The target was a Rieske domain-containing protein from Alphaproteobacteria: MEHDVCALADLPDGGKLRVDAGGEDVLLCRSSSDIRAVRNMCTHAASTLEEGRLRNGILSCPLHGARFDLSDGGRCLGGAGYRPLTLFPVRVADGRVLVTVEG

The starting design was a 94-residue minibinder: QSLAMRIFLIILELFRIPLEAFERIARESGDEELLEHAAFWRSNYDYIEEVIREMEEEDDDDYDDALLFYLRQLFYMVIMMIELVAEYRRRQRQ

Structure prediction before any mutation:
């Protein structure tokens, strides 16, 4: 199910935006023209990610600094073996950001 | 290079000392939990160093927020390493 979650203008380069997509808590992350959508929950510890730092496609959890490579399926870096973040398909159409979640 | 950045780089280098000590303890112990955490924190430390050096070379907008974000993680690293070593030593005394 595809959901219109925000205007593209609401998500500046390097920015993150917490949105609701069909009841799912989603964090949008933007690097230039690359926009990713992840489930807004760190898989390392019980922390949401909107206060995290996004740099070069790497999202760092604000609690313990677990790092997730959004360009590589949200994989957790650093050898600890934590599960990757859940990524959701994203597209931009007519200045809107659309996120697909199951349902 | 701002004063905050120069101070942070000194602090970052100081945090190398407890990280290396923890790595040595983990290696000498052979304990899998300690070894996993040592690898995790080494990776995080190296990443922080890499990001900060890139920011130093680039015209980034906001050093201070990034420096605070990473400073908190470095202190958390030391706190966790102290707790992990204490827990390991308790297990060895049981």
């Amino acid at each position: 199910m595809e959901h219109d979650v925000c205007a593209l203008a609401d998500l500046p380069d390097g920015g993150k935006l917490r949105v609701d997509a069909g009841g799912e808590d989603v964090l949008l992350c933007r690097s230039s023209s690359d926009i990713r959508a992840v489930r807004n929950m760190c898989t390392h510890a019980a922390s949401t990610l909107e206060e995290g730092r996004l740099r070069n496609g790497i999202l760092s959890c604000p609690l313990h600094g677990a790092r997730f490579d959004l360009s590589d399926g949200g994989r957790c870096l650093g050898g600890a073996g934590y599960r990757p973040l859940t990524l959701f398909p994203v597209r931009v159409a007519d200045g809107r950001v659309l996120v697909t979640v199951e349902g | 290079q701002s004063l905050a950045m120069r101070i942070f780089l000194i602090i970052l280098e100081l945090f190398r000392i407890p990280l290396e000590a923890f790595e040595r303890i983990a290696r000498e112990s052979g304990d899998e939990e300690l070894l996993e955490h040592a690898a995790f924190w080494r990776s995080n430390y190296d990443y922080i160093e890499e990001v900060i050096r890139e920011m130093e070379e680039e015209d980034d907008d906001d050093y201070d927020d990034a420096l605070l974000f990473y400073l908190r993680q470095l202190f958390y690293m030391v706190i966790m390493m102290i707790e992990l070593v204490a827990e390991y030593r308790r297990r060895q005394r049981q």

The site on the target combined strands, carrying R53, R55, I58 and R67, with loops that included P62, L63, H64 and A80. The binder met this mix of positive charges, nonpolar patches and exposed backbone with its second and third helices. All structures and outcomes here were predicted from computed models of the interface, not measured. Each mutant was compared with the parent, the best design up to that point.

In comparison to the starting design, the mutant carrying N44T showed a loss of predicted affinity. On binder helix 2, N44 had hydrogen-bonded to target R67 and the backbone of G65. Threonine is shorter and branched, and may have been unable to bridge them, although the mutant could not be placed reliably on the target.

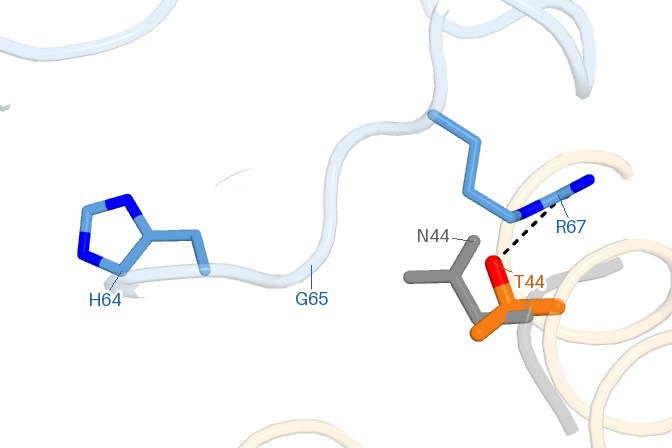
N44T is shown with the old side chain in gray, the new one in orange, and target H64, G65 and R67 in blue. Throughout, dashed lines are the polar contacts of just the one model drawn; the text counts only contacts that most of the models share.

In the presence of F40G and Y47N, modelled binding appeared greatly diminished. Both positions lay on helix 2, where F40 had rested against target A66 and A80, and Y47 against target I58 and R67. Removing both aromatic rings probably cost much of that packing, but their separate shares were unknown.

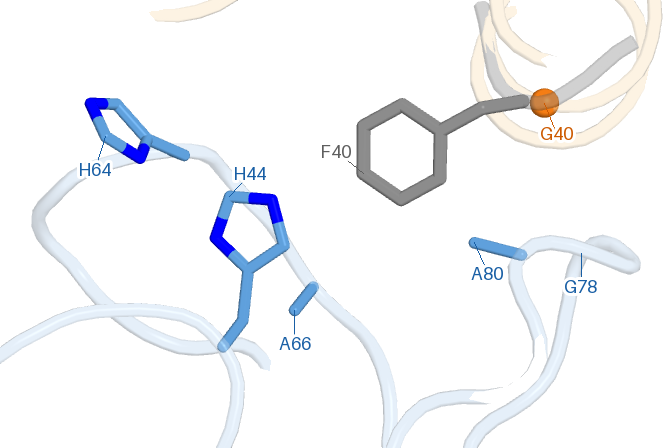
F40G is overlaid on the parent's pose near target A66, G78 and A80.

Swapping in N44H and Y76N left a weaker predicted binder. Besides replacing the amide at 44, this removed a helix 3 tyrosine that had leaned on target H64 and hydrogen-bonded to it. Either change could have mattered, and the new contacts were uncertain.

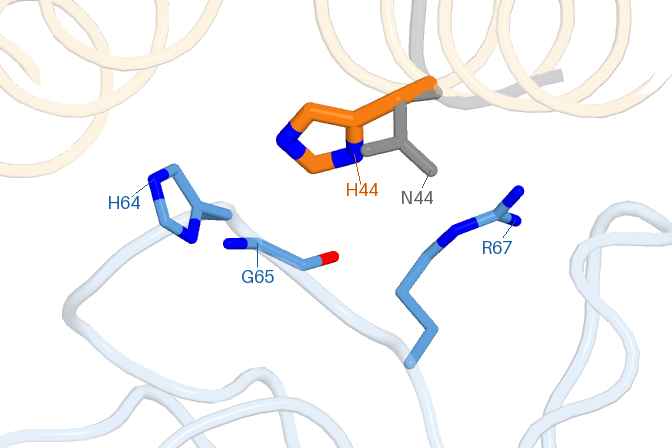
N44H is shown beside target H64, G65 and R67.

Following N44E, the target was predicted to be bound less well than by the parent. Glutamate might seem a natural partner for target R67, but it is longer than asparagine and cannot donate a hydrogen bond. No dependable pose emerged, though the result suggested that a complementary charge could not replace the small amide.

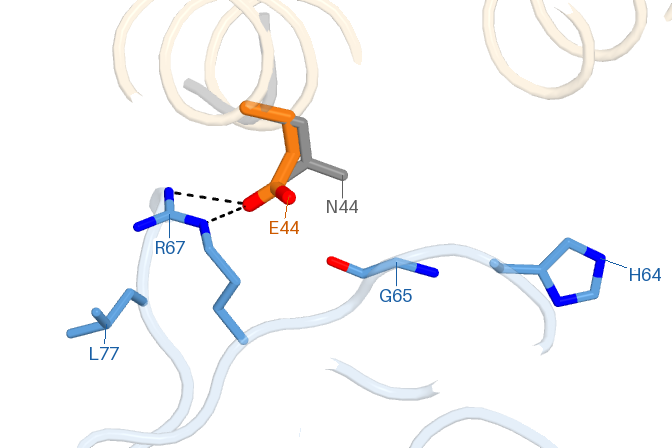
N44E is shown with target H64, G65, R67 and L77.

With Q73N, the binder was predicted to bind more readily. On helix 3, Q73 had hydrogen-bonded to the backbone of target C61. The shorter asparagine bonded instead to the backbone of target L63 and lay against H64 as well as G65. Elsewhere, binder Y70 gained a hydrogen bond to target R53, and binder M80 met target H44 and H64. Losing a methylene may have let the helix settle more snugly, and this mutant became the parent.

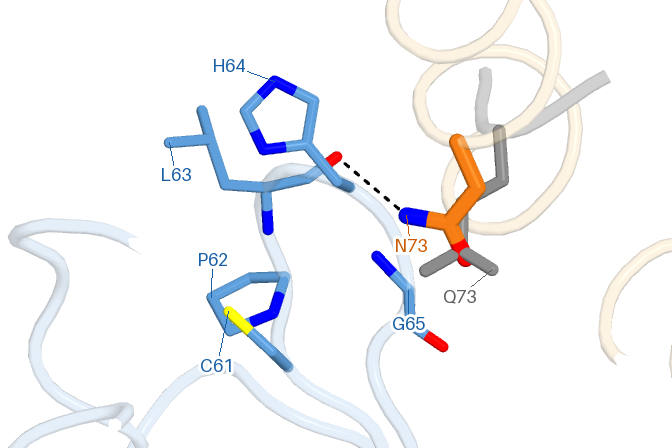
Q73N is shown against target C61 through G65.

Together, E36D and N73Q were expected to lower affinity. Position 36 on helix 2 only grazed the target with either acid. Restoring glutamine at 73 moved its hydrogen bond back to target C61, and binder Y70 lost its bond to target R53. The reversal was the likelier cause, though E36D could have contributed.

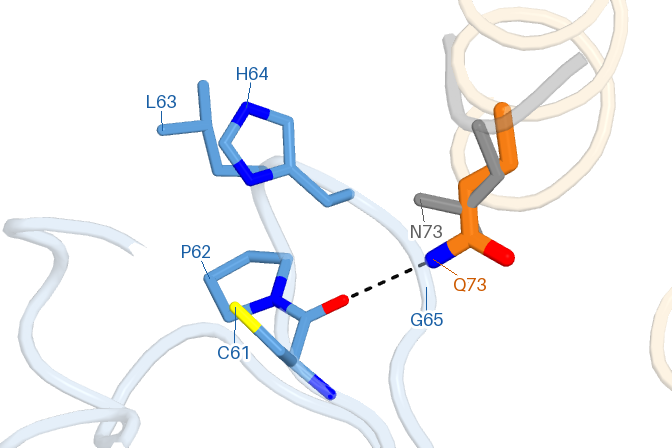
N73Q is shown against target C61 through G65.

Compared with the parent, the mutant carrying N44L and Y70H showed a large loss of predicted affinity. Leucine could not reproduce the hydrogen bond from N44 to target R67, and histidine may have fallen short of target R53, which Y70 had reached. The mutant's own placement remained unresolved.

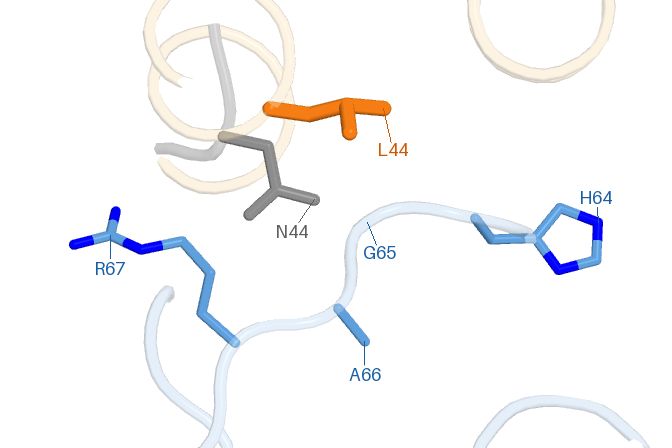
N44L is shown near target H64 through R67.

With H37W and F69T present, computed binding appeared much weaker. H37 on helix 2 had hydrogen-bonded to target Y82, while F69 on helix 3 had covered target G52, R53, S60, C61 and P62. Threonine was probably too small for that patch, and tryptophan may have crowded its neighbours, but no trustworthy model distinguished these explanations.

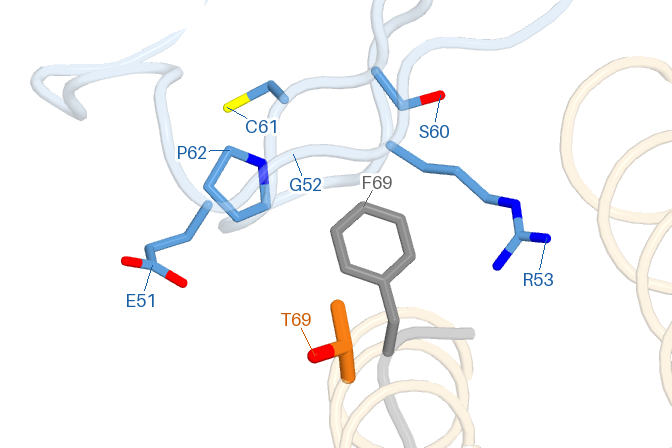
F69T is shown with target G52, R53, S60, C61 and P62.

Introducing F40L and M77L made a far weaker predicted binder. In this parent, F40 nestled among target H44, A66, G78, A80 and Y82, whereas M77 on helix 3 merely brushed target H64. That pointed to the lost ring, since leucine is hydrophobic but lacks a broad, flat face, although neither substitution was tested alone.

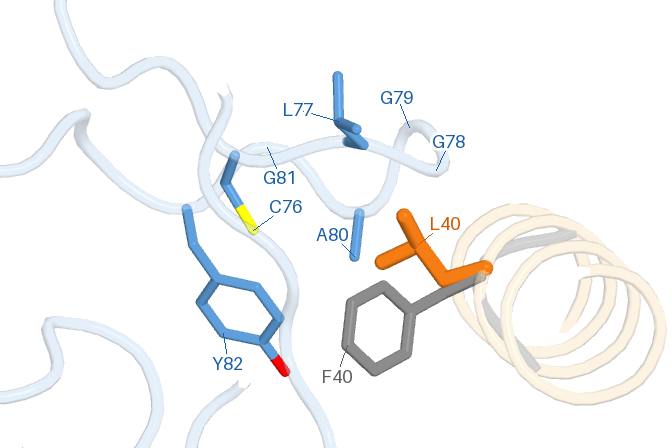
F40L is overlaid on the parent's pose beside target C76 through Y82.

After F69S and N73L, the target was predicted to be bound far less well. Serine removed the ring that had spanned the patch around target S60, and leucine removed the amide that had bonded to the backbone of target L63. Helix 3 plausibly lost both packing and polar anchoring, and no clear binding mode remained.

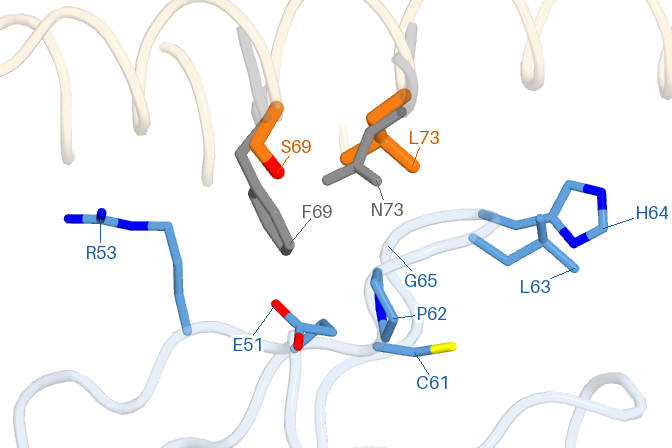
F69S and N73L are overlaid on the parent's pose near target R53 and C61 through G65.

Carrying E54I alone, the binder was predicted to bind much less readily. E54 on helix 2 had formed a salt bridge with target R55, which isoleucine cannot make. The new geometry was uncertain, but the size of the loss suggested that binder E58, another partner of that arginine, could not compensate.

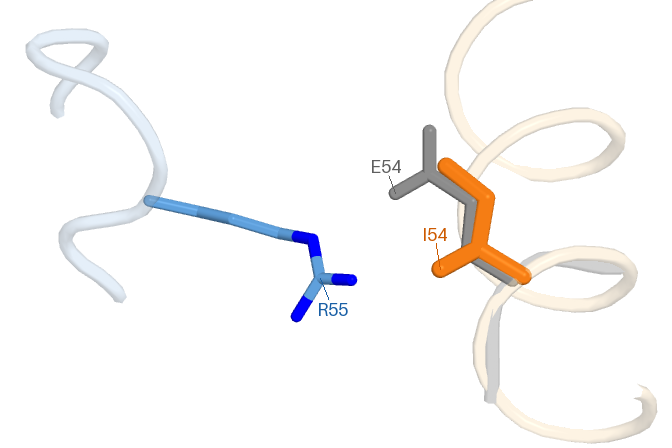
E54I is overlaid on the parent's pose beside target R55.

The pair E36A and D59G was expected to raise affinity. Alanine at 36 only skimmed target A80, and loop position 59 had no lasting target contact before or after. Binder R72 gained a hydrogen bond to the backbone of target P62, while binder M80 lost touch with target H44. Alanine favors helices and glycine suits turns, so the fold may have benefited, but the contacts did not clearly explain the gain. Both substitutions were carried forward.

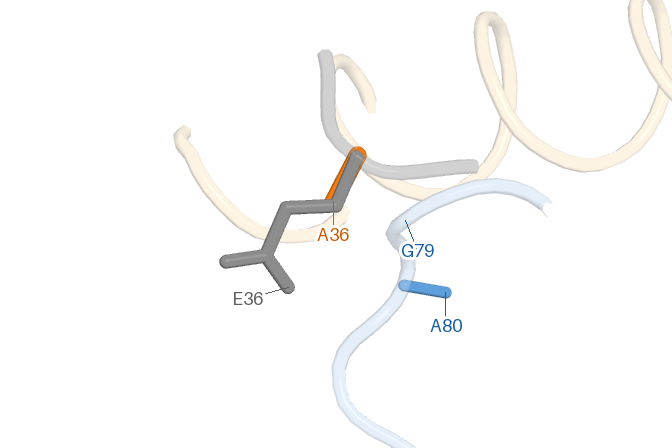
E36A is shown near target G79 and A80.

Relative to that parent, the mutant carrying Y76M and E87R showed a gain in predicted affinity. Methionine lay against target L63 and H64, just as tyrosine had, and position 87, farther along helix 3, made no persistent contact in either form. A flexible side chain may have fitted the loop better, or the charge reversal may have helped indirectly. The contacts did not settle the matter, and this mutant became the parent.

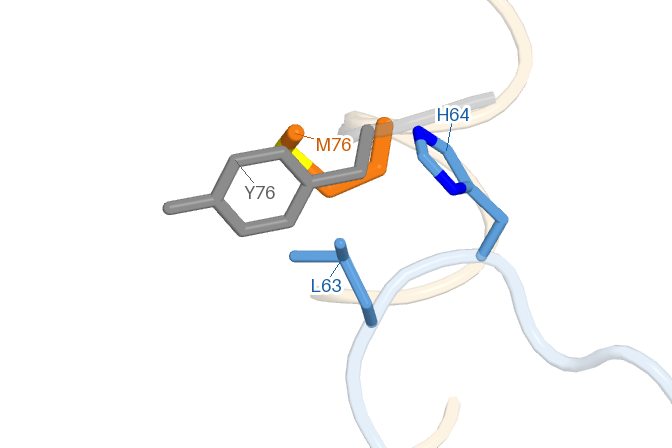
Y76M is shown against target L63 and H64.

In the presence of F40Y and F69A, modelled binding fell sharply. Tyrosine added a hydroxyl where F40 was already surrounded by target residues, including A66, C76 and Y82, and alanine stripped away the ring at 69. Crowding and lost packing were both possible, and there was no reliable pose to check.

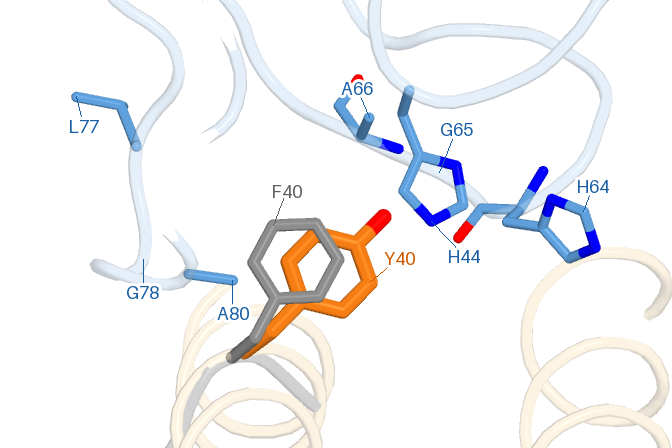
F40Y is overlaid on the parent's pose near target H44, A66, G78 and A80.

Swapping in F69D left a much weaker predicted binder. This substitution isolated position 69. Although target R53 offered a positive charge nearby, the mutant found no convincing placement, probably because a small, strongly hydrated carboxylate could not replace the packing of a phenyl ring.

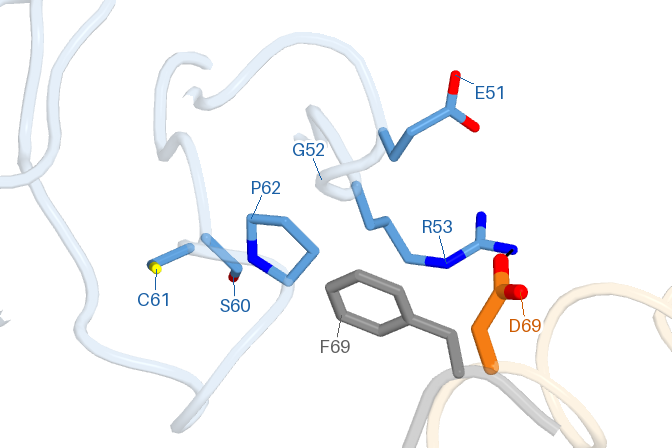
F69D is shown with target E51 through R53 and S60 through P62.

Following F69W and N73Q, the target was predicted to be bound less well. Tryptophan kept the phenylalanine's contacts and added a hydrogen bond to the backbone of target E51. Glutamine bonded to the target backbone at P62 and G65 rather than P62 and L63, and no longer rested on H64. Binder M76 also lost contact with target L63. The loss agreed with the earlier preference for asparagine, leaving the effect of tryptophan itself unknown.

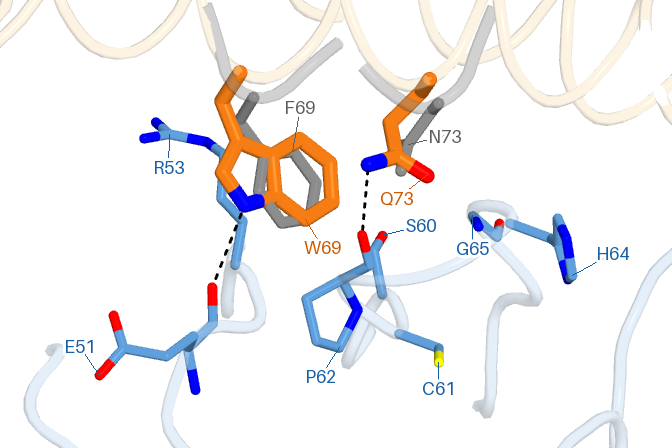
F69W and N73Q are shown with target E51, R53, P62, H64 and G65.

With N44M and D62L, the binder was predicted to bind far less readily. Methionine lacked the amide that had bonded to target R67, and leucine removed a loop charge at the fringe of target R53. The new contacts could not be established, but the outcome was consistent with the other replacements of N44.

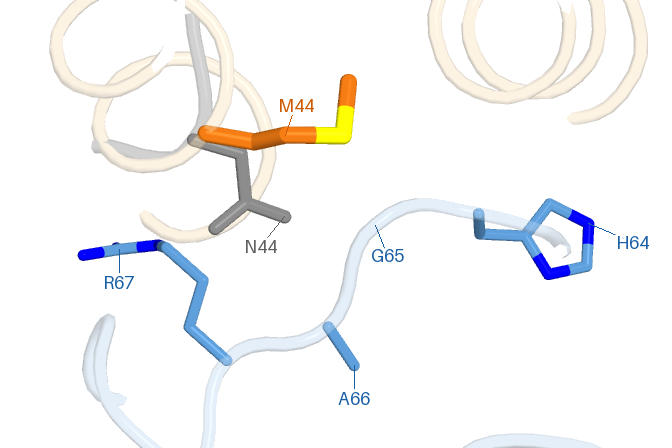
N44M is overlaid on the parent's pose near target H64 through R67.

Combining D62Q and F69Q was expected to lower affinity greatly. Binder Q62 made no lasting contact. Q69 hydrogen-bonded to the backbone of target E51 and R53 but retained packing only against P62, and binder Y47 lost contact with target I58. The new hydrogen bonds apparently did not repay the lost nonpolar surface.

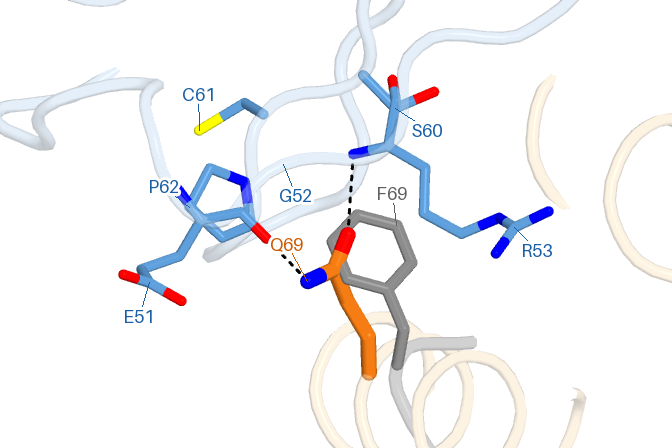
F69Q is shown with target E51 through R53 and S60 through P62.

In comparison to the parent, the mutant carrying H37L and M80H showed a loss of predicted affinity. Leucine gave up the hydrogen bond to target Y82 and found no replacement. On helix 3, histidine only brushed target H44 and H64, where methionine had sat against H64. Either loosened contact could have accounted for the decline.

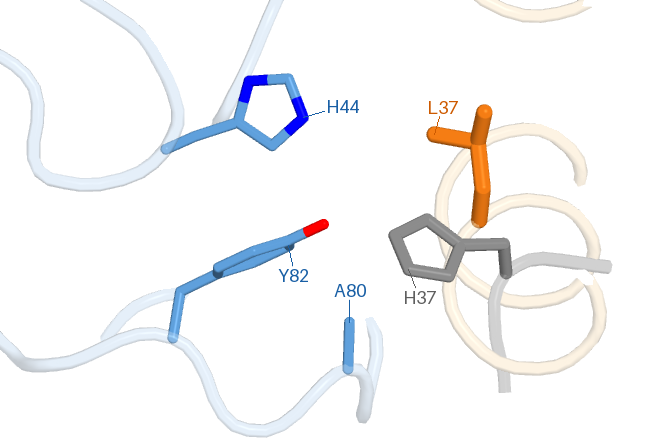
H37L is shown near target H44, A80 and Y82.

The best design overall carried E36A, D59G, Q73N, Y76M and E87R. It had a confidently modelled interface and was predicted to bind far better than the starting design: QSLAMRIFLIILELFRIPLEAFERIARESGDEELLAHAAFWRSNYDYIEEVIREMEEEGDDDYDDALLFYLRNLFMMVIMMIELVARYRRRQRQ

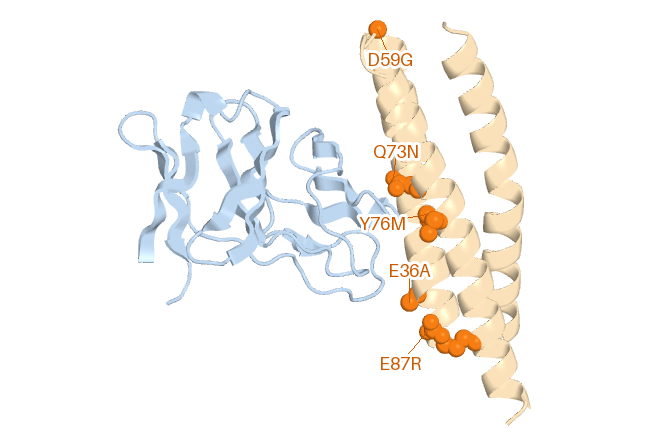
The final complex is shown with the target in pale blue, the binder in pale orange and the substituted side chains as orange spheres.

For this target, the predictions favored aromatic packing flanked by well-placed polar groups. On binder helix 2, that meant phenylalanine at 40 against the target loop around A80, asparagine at 44 and tyrosine at 47 beside target R67, and glutamate at 54 opposite target R55. On helix 3, it meant a broad ring at 69, the short amide of asparagine at 73 for the target backbone, and methionines at 76 and 80 against target H64. Single substitutions supported the choices at 44, 54, 69 and 73, while the others, like binder H37 and Y70, rested on paired changes. The predictions argued against shrinking the rings, replacing N44, lengthening N73 or removing the charge at 54, and against assuming that an acid would help merely because a target arginine lay nearby.